# Side-chain swaps in a minibinder against RelE

The target was the addiction module toxin RelE from Bacteroidota.

Target sequence: MRTFATKELEEVKGGIQKFEKLIVQEVCLLDDFEAQISSNPQYLSEYKTILSHMDFIAHGKTLPSTKFRKIKGAKTKVNEYEFKSKQLRVYACSISGGKLVVMGGYKKTQKNDINKFHSLVREYEDYIKLLENKK

Starting binder: QSEEQLKELARLYRLLHELEPIYEPAHAAREKADGSKDEAIEEARKEAAEDEVNAVFDKIIKLEQ

This is the structural model for those sequences.
Amino acid sequence: MRTFATKELEEVKGGIQKFEKLIVQEVCLLDDFEAQISSNPQYLSEYKTILSHMDFIAHGKTLPSTKFRKIKGAKTKVNEYEFKSKQLRVYACSISGGKLVVMGGYKKTQKNDINKFHSLVREYEDYIKLLENKK
Amino acid sequence: QSEEQLKELARLYRLLHELEPIYEPAHAAREKADGSKDEAIEEARKEAAEDEVNAVFDKIIKLEQ
């Protein structure tokens, strides 16, 4: 079983919801995604817009479903969400008091990316359950 | 924010509320058409509805700055 941790999403602070990002075996997938897209100015601009939308949600404001959508049909115990831009997707799930951002991806590969996302959320849930049982 | 700014925000949020029920079926139709001969047509219809919603939302964001 892989190990997991979380850390604060520094770009999104001061709201009524906290935003954290997932660390999988000491790798933050969102940080790697940001690094991967940073050489493309259009992708970087879209990513920064998605961060501003997370801040919007964190402060209790409403986004249209073209920007922020609940993913239906997930078999996980938590709600799952996608943040959308023209070319990018960023996937998050619910946690106590906020959202856990798991990974980034692309519109073109969204079926495969969503499958990876669901699998990571399920693994994270199992890891947390394992830790609770060791106490 | 000015009284005129608040009136315009209220108008834009009402318009957004009217446009989202048009977008939702277009999104569902595109998902249903995945892999079919209708995929390209349903993608275009979804994108047109999405563009209308996003245009309104962009105005809201500018006014709230």

Every structure and binding outcome described here comes from computation, with no experimental measurement.

## 1. L16N and H27Q

Swapping L16N and H27Q together gave a predicted loss against the starting design, which was retained. Leucine had packed on the target's P64, which the polar asparagine only grazed. Glutamine kept neither the hydrogen bond nor the packing of H27 with the target's R69. Either swap could have been responsible.

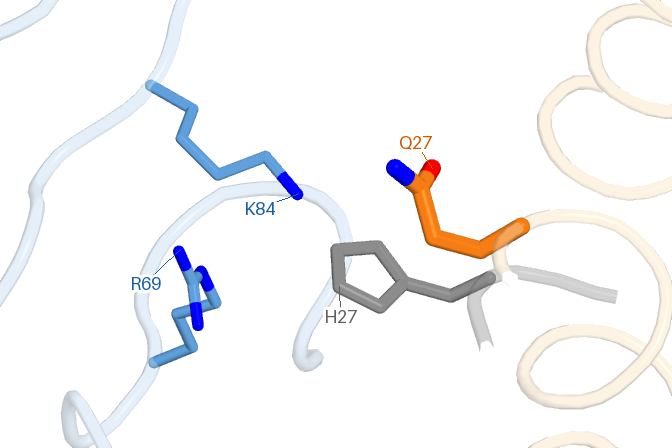
The H27Q swap near the target's R69 and K84, with the old side chain gray, the new one orange and target residues blue. Dashes in these pictures mark polar contacts in a single prediction; some don't hold up in repeat predictions, and the text doesn't count them.

## 2. H27F and F57Y

H27F with F57Y was strongly disfavored by the calculation. No reliable binding arrangement emerged, so there were no new contacts to inspect. The binder's F57 had nestled against the target's F56, L63, P64 and K67, a largely nonpolar patch that might accommodate a hydroxyl poorly, although H27F also removed a hydrogen-bonding group.

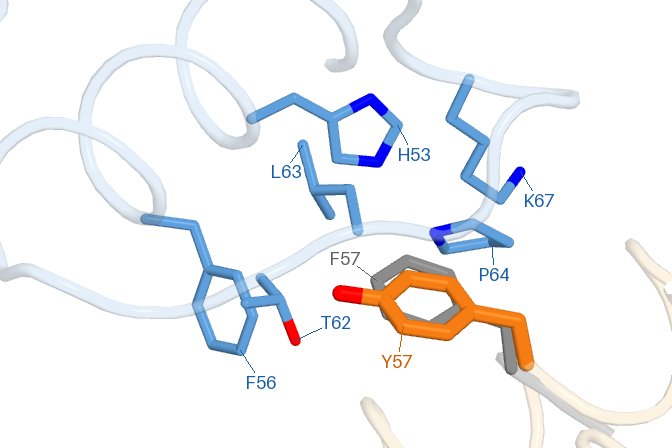
F57Y beside the target's F56, L63, P64 and K67.

## 3. H27Y and E64L

The candidate carrying H27Y and E64L was predicted to bind better and became the best design so far. Tyrosine still packed on the target's R69, without histidine's hydrogen bond. Leucine settled against the target's F56, which glutamate had hardly reached, plausibly because hydrocarbon suits an aromatic face better than a carboxylate does. The binder's Y13 and E20 also gained hydrogen bonds, to the target's T62 backbone and S65 respectively.

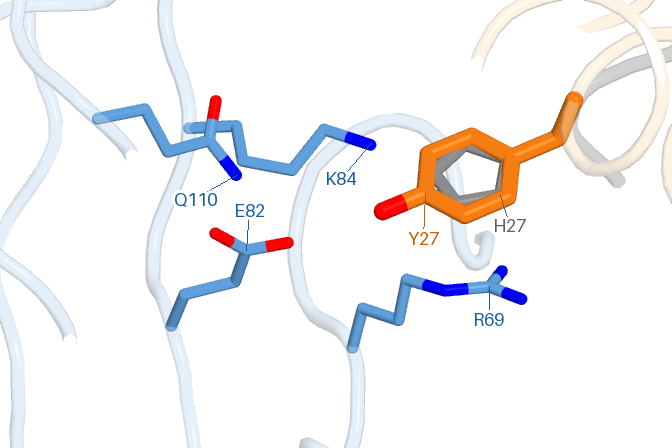
H27Y with the target's R69, E82, K84 and Q110.

## 4. Y13L, Y27D and F57N

Combining Y13L, Y27D and F57N produced a large predicted loss. The first two swaps gave up contact with the target's T62 and R69. N57 still met the target's P64 and K67 but no longer F56 or L63, suggesting that a small amide could not replace the ring. The binder's E20 also lost its hydrogen bonds to the target's S65.

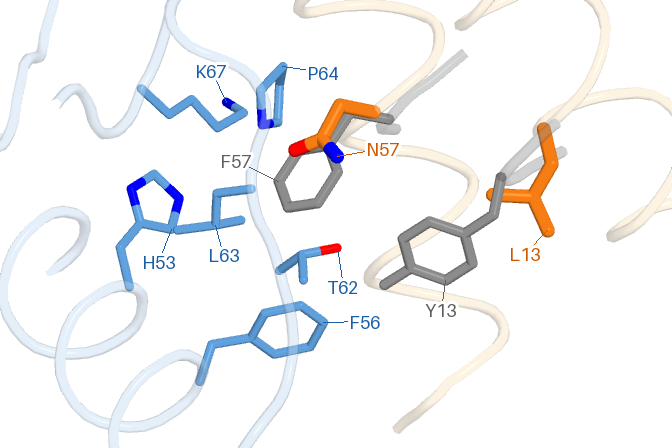
F57N and Y13L around the target's F56, T62, L63 and P64.

## 5. L16M, E20D and D34A

With L16M, E20D and D34A, the binder was predicted to bind worse. Methionine still packed on the target's P64, and aspartate kept the hydrogen bonds to its S65. Alanine, however, could not form D34's salt bridge with the target's K111, and the binder's Y13 lost its hydrogen bond. The contacts did not single out a cause.

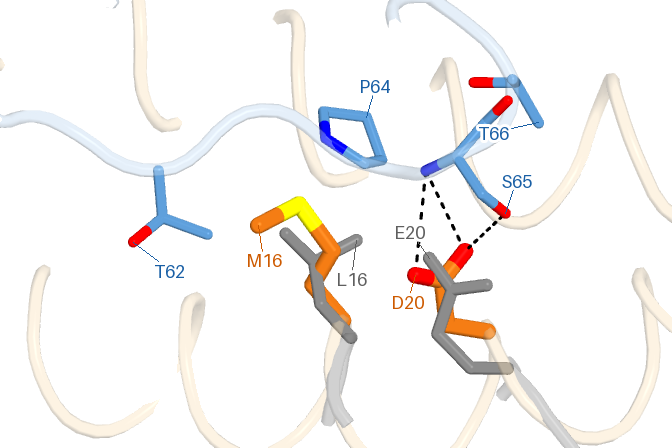
E20D and L16M next to the target's P64, S65 and T66.

## 6. E20Y and Y23T

The calculation heavily disfavored E20Y with Y23T. E20 had hydrogen-bonded to the target's S65, including its backbone, while Y23 had packed on the target's S65 and T66 and hydrogen-bonded to K84. Neither replacement held a steady contact. Threonine was probably too short, and tyrosine a poor substitute for a carboxylate.

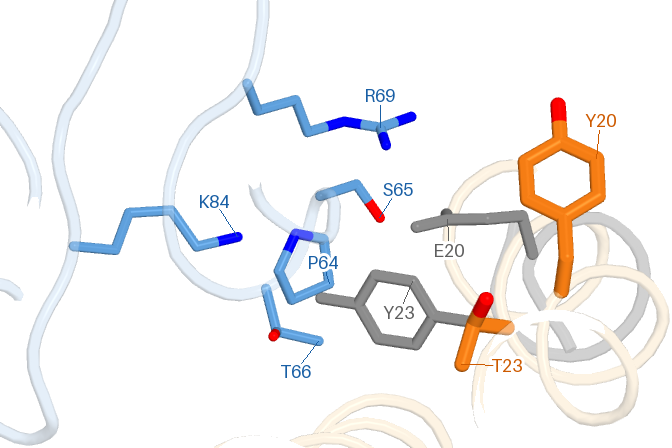
Y23T and E20Y near the target's S65, T66 and K84.

## 7. Y27D and E47A

A large predicted loss followed Y27D and E47A, and the complex could not be modelled with confidence. The swaps removed a ring that had rested on the target's R69 and an acid that had paired with its K107. Which removal mattered remained unclear.

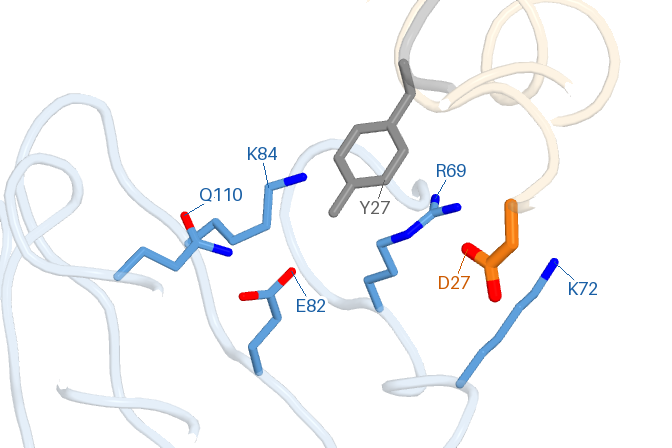
Y27D laid onto the earlier design's pose, near the target's R69, K72 and K84.

## 8. Y13W and E20R

Y13W and E20R yielded a candidate predicted to bind far worse. Tryptophan merely brushed the target's T62, and arginine made no lasting contact. Where a carboxylate had accepted hydrogen bonds at the target's S65, a long, positive donor was probably ill suited. The binder's F57 and L64 also came away from the target's F56.

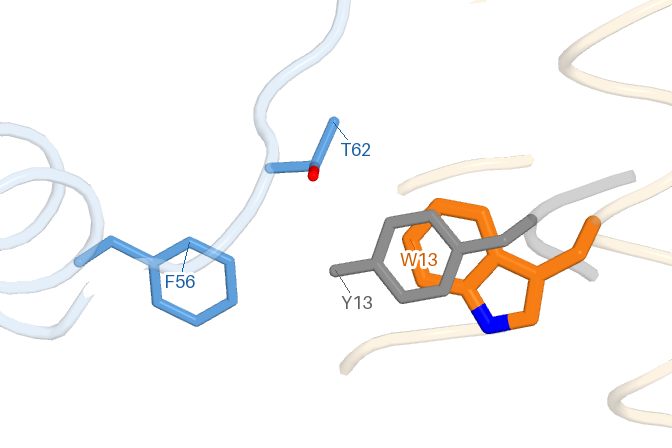
Y13W beside the target's F56 and T62.

## 9. E47D and I61M

E47D with I61M left predicted binding essentially unchanged, and candidate 3 remained the best design so far. Both swaps preserved their chemistry: aspartate kept the salt bridge to the target's K107, and methionine kept the nonpolar contact with its F56. The binder's Y13 left the target's T62 at no evident cost.

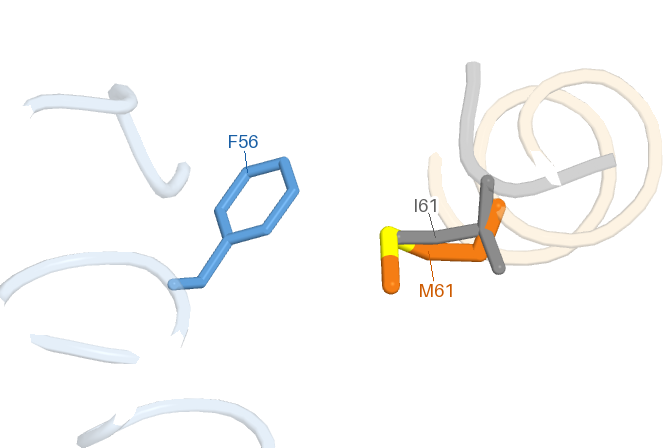
I61M against the target's F56.

## 10. E24H, V53S and F57S

The swaps E24H, V53S and F57S were strongly disfavored in the calculation. Position 24 stayed at the fringe of the target's S65. S53 scarcely reached the target's P64 and T66, where valine had packed, and S57 lost its F56 and L63. New polar contacts, including a hydrogen bond from S57 to the target's K67, apparently could not replace the nonpolar packing.

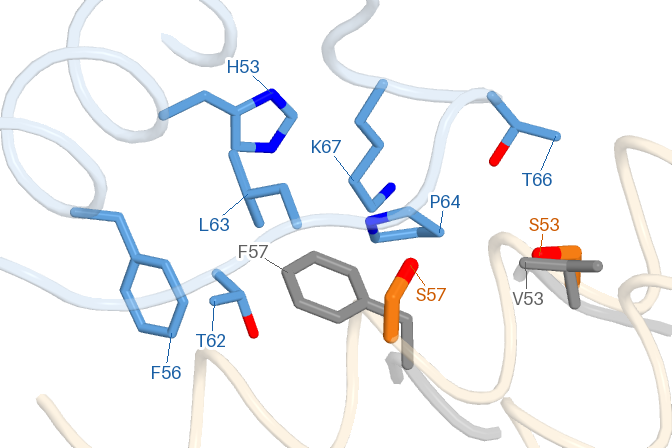
F57S and V53S facing the target's F56, L63, P64, T66 and K67.

## 11. E20D and P25V

Pairing E20D with P25V brought a predicted gain, and both swaps were carried forward. The shorter aspartate kept the hydrogen bonds to the target's S65 and added packing on its P64 and S65. Position 25 had no steady target contact before or after, but replacing proline may have steadied the first helix. Since E20D had also appeared in the disfavored candidate 5, it could not be credited alone.

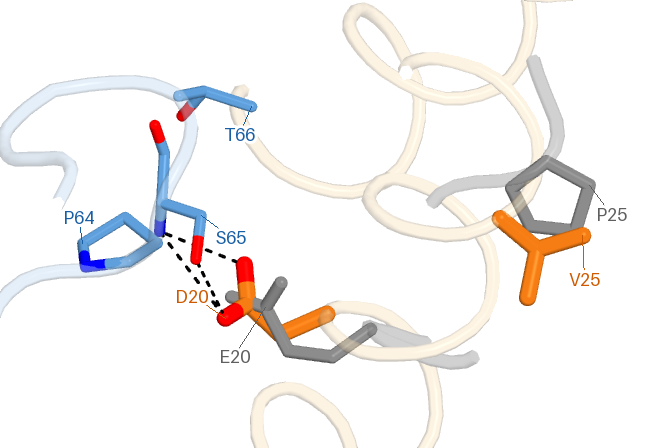
E20D and P25V, shown with the target's P64, S65 and T66.

## 12. Y23F, F57M and I61M

Together, Y23F, F57M and I61M caused a large predicted loss. F23 retained packing but lacked the hydroxyl that had bonded to the target's K84. M57 kept the target's F56, L63 and P64 but lost K67, while M61 still packed on F56. I61M had been tolerated in candidate 9, which cast suspicion on the other two swaps.

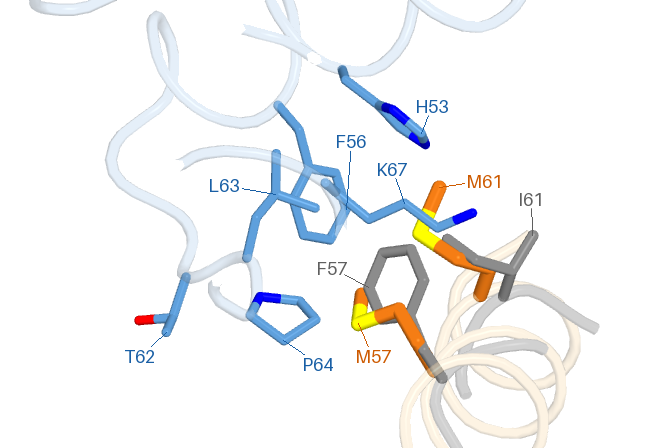
F57M and I61M by the target's F56, L63, P64 and K67.

## 13. E24V, Y27D and E42L

The calculation favored E24V, Y27D and E42L, making this candidate the best design so far. The contacts did not explain why. Valine gave up glutamate's hydrogen bond to the target's S65, D27 left its R69, and position 42 made no steady contact in either form. Packing on R69 thus appeared dispensable, and Y27D seemed less likely to have caused the earlier losses by itself.

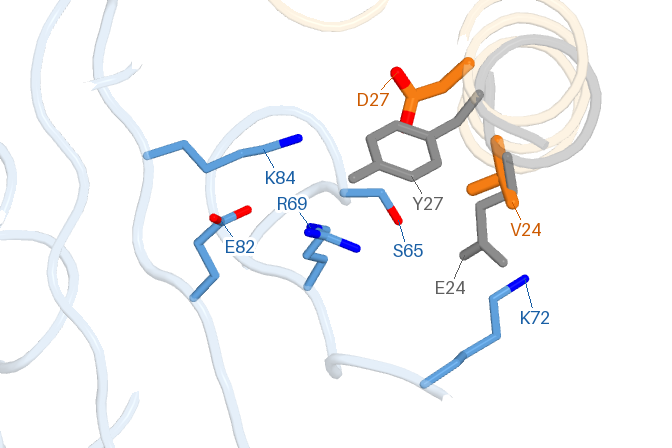
E24V and Y27D near the target's S65, R69 and K84.

## 14. D20N, Y23R and L64Q

D20N, Y23R and L64Q were predicted to weaken binding greatly, leaving no trustworthy model of the complex. They neutralized the acid at the target's S65, introduced a positive charge where tyrosine had bonded to its K84, and made a partner of its F56 polar. Any of these could have contributed.

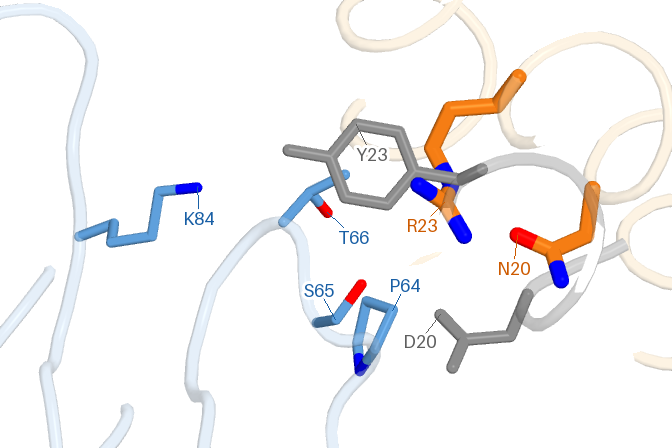
Y23R and D20N with the target's P64, S65, T66 and K84.

## 15. L16K, V53F and L64V

The candidate with L16K, V53F and L64V showed a large predicted loss. The binder shifted, with K16 off the target's P64 and the shorter V64 off its F56. F53 still packed on the target's P64 and T66, but its bulk may have displaced the binder, whose D20 lost its hydrogen bonds to the target's S65. Salt bridges gained elsewhere did not compensate.

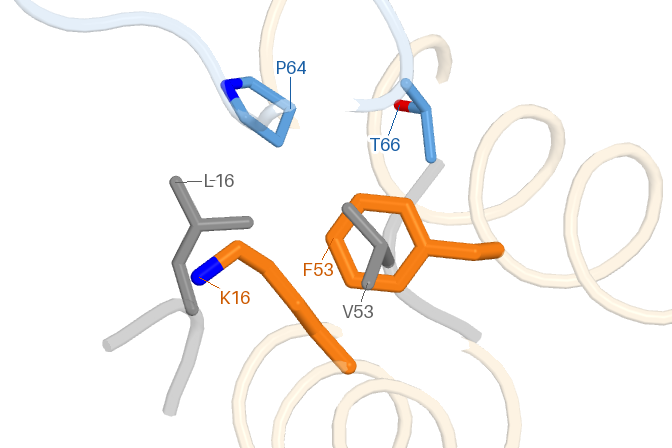
V53F and L16K around the target's P64 and T66.

## 16. V24H and N54I

V24H combined with N54I was predicted to bind much worse, and no dependable arrangement was found. V24 had been peripheral, whereas N54 had packed on and hydrogen-bonded to the target's T66. Isoleucine's side chain cannot make that bond, a plausible but unisolated cause.

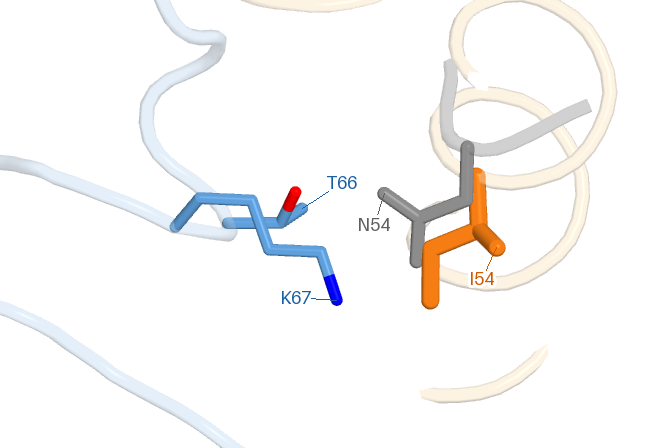
N54I beside the target's T66 and K67.

## 17. Y23A and F57M

Y23A with F57M was sharply disfavored by the calculation. Alanine lost the target's S65 and K84 and only skimmed T66, while methionine kept just its F56 and P64. The binder's E50, V53 and N54 also lost contacts with the target's T66, suggesting that the two rings had helped seat their neighbors.

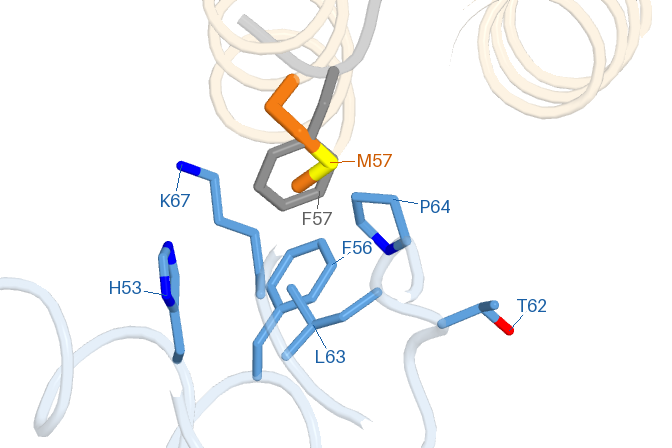
F57M among the target's F56, L63, P64 and K67.

## 18. Y13F and F57M

For Y13F and F57M, the result was a large predicted loss. Y13 had made only marginal contact with the target's F56, and F13 held none. M57 lost the target's L63 and K67, and the binder's I61 slipped off the target's F56. With so little changing at position 13, F57M was the likelier cause.

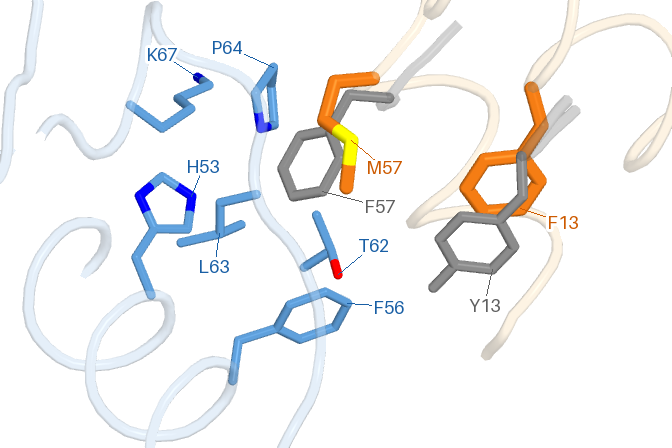
F57M and Y13F near the target's F56, T62, L63 and K67.

## What the predictions favor

Candidate 13 was the best overall, with a confidently modelled interface and far better predicted binding than the start. It carried E20D, E24V, P25V, H27D, E42L and E64L.

Final binder: QSEEQLKELARLYRLLHELDPIYVVADAAREKADGSKDEAILEARKEAAEDEVNAVFDKIIKLLQ

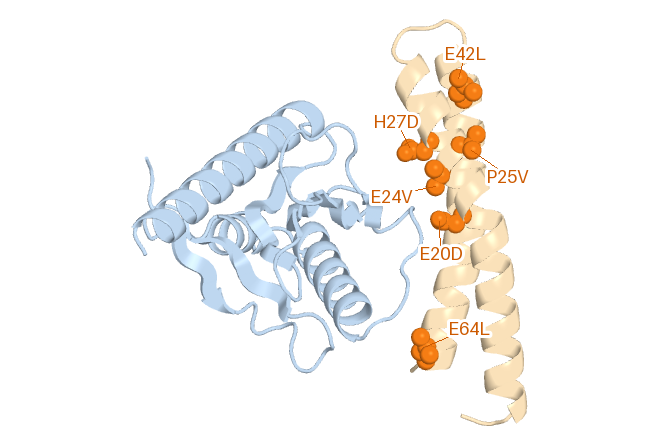
The final complex, with the target pale blue, the binder pale orange and side chains that differ from the start as orange spheres.

The predictions favored a binder that gripped the target's L63–K67 loop and covered its helical F56. Nonpolar side chains supplied much of the packing: L16 on the target's P64, a compact V53 on its P64 and T66, and I61 and L64 on its F56. The binder's F57 spanned helix and loop, and every candidate that replaced it suffered a large predicted loss, though always alongside other swaps.

Among polar contacts, the calculations favored an acid at binder position 20 for the target's S65, tyrosine at 23 for its K84, and asparagine at 54 for its T66. Contacts with the target's R69 and K111 appeared optional. The changes to avoid, on these predictions, were replacing F57 or Y23, putting a bulky or positive residue at 20, and trading the central nonpolar packing for polar side chains.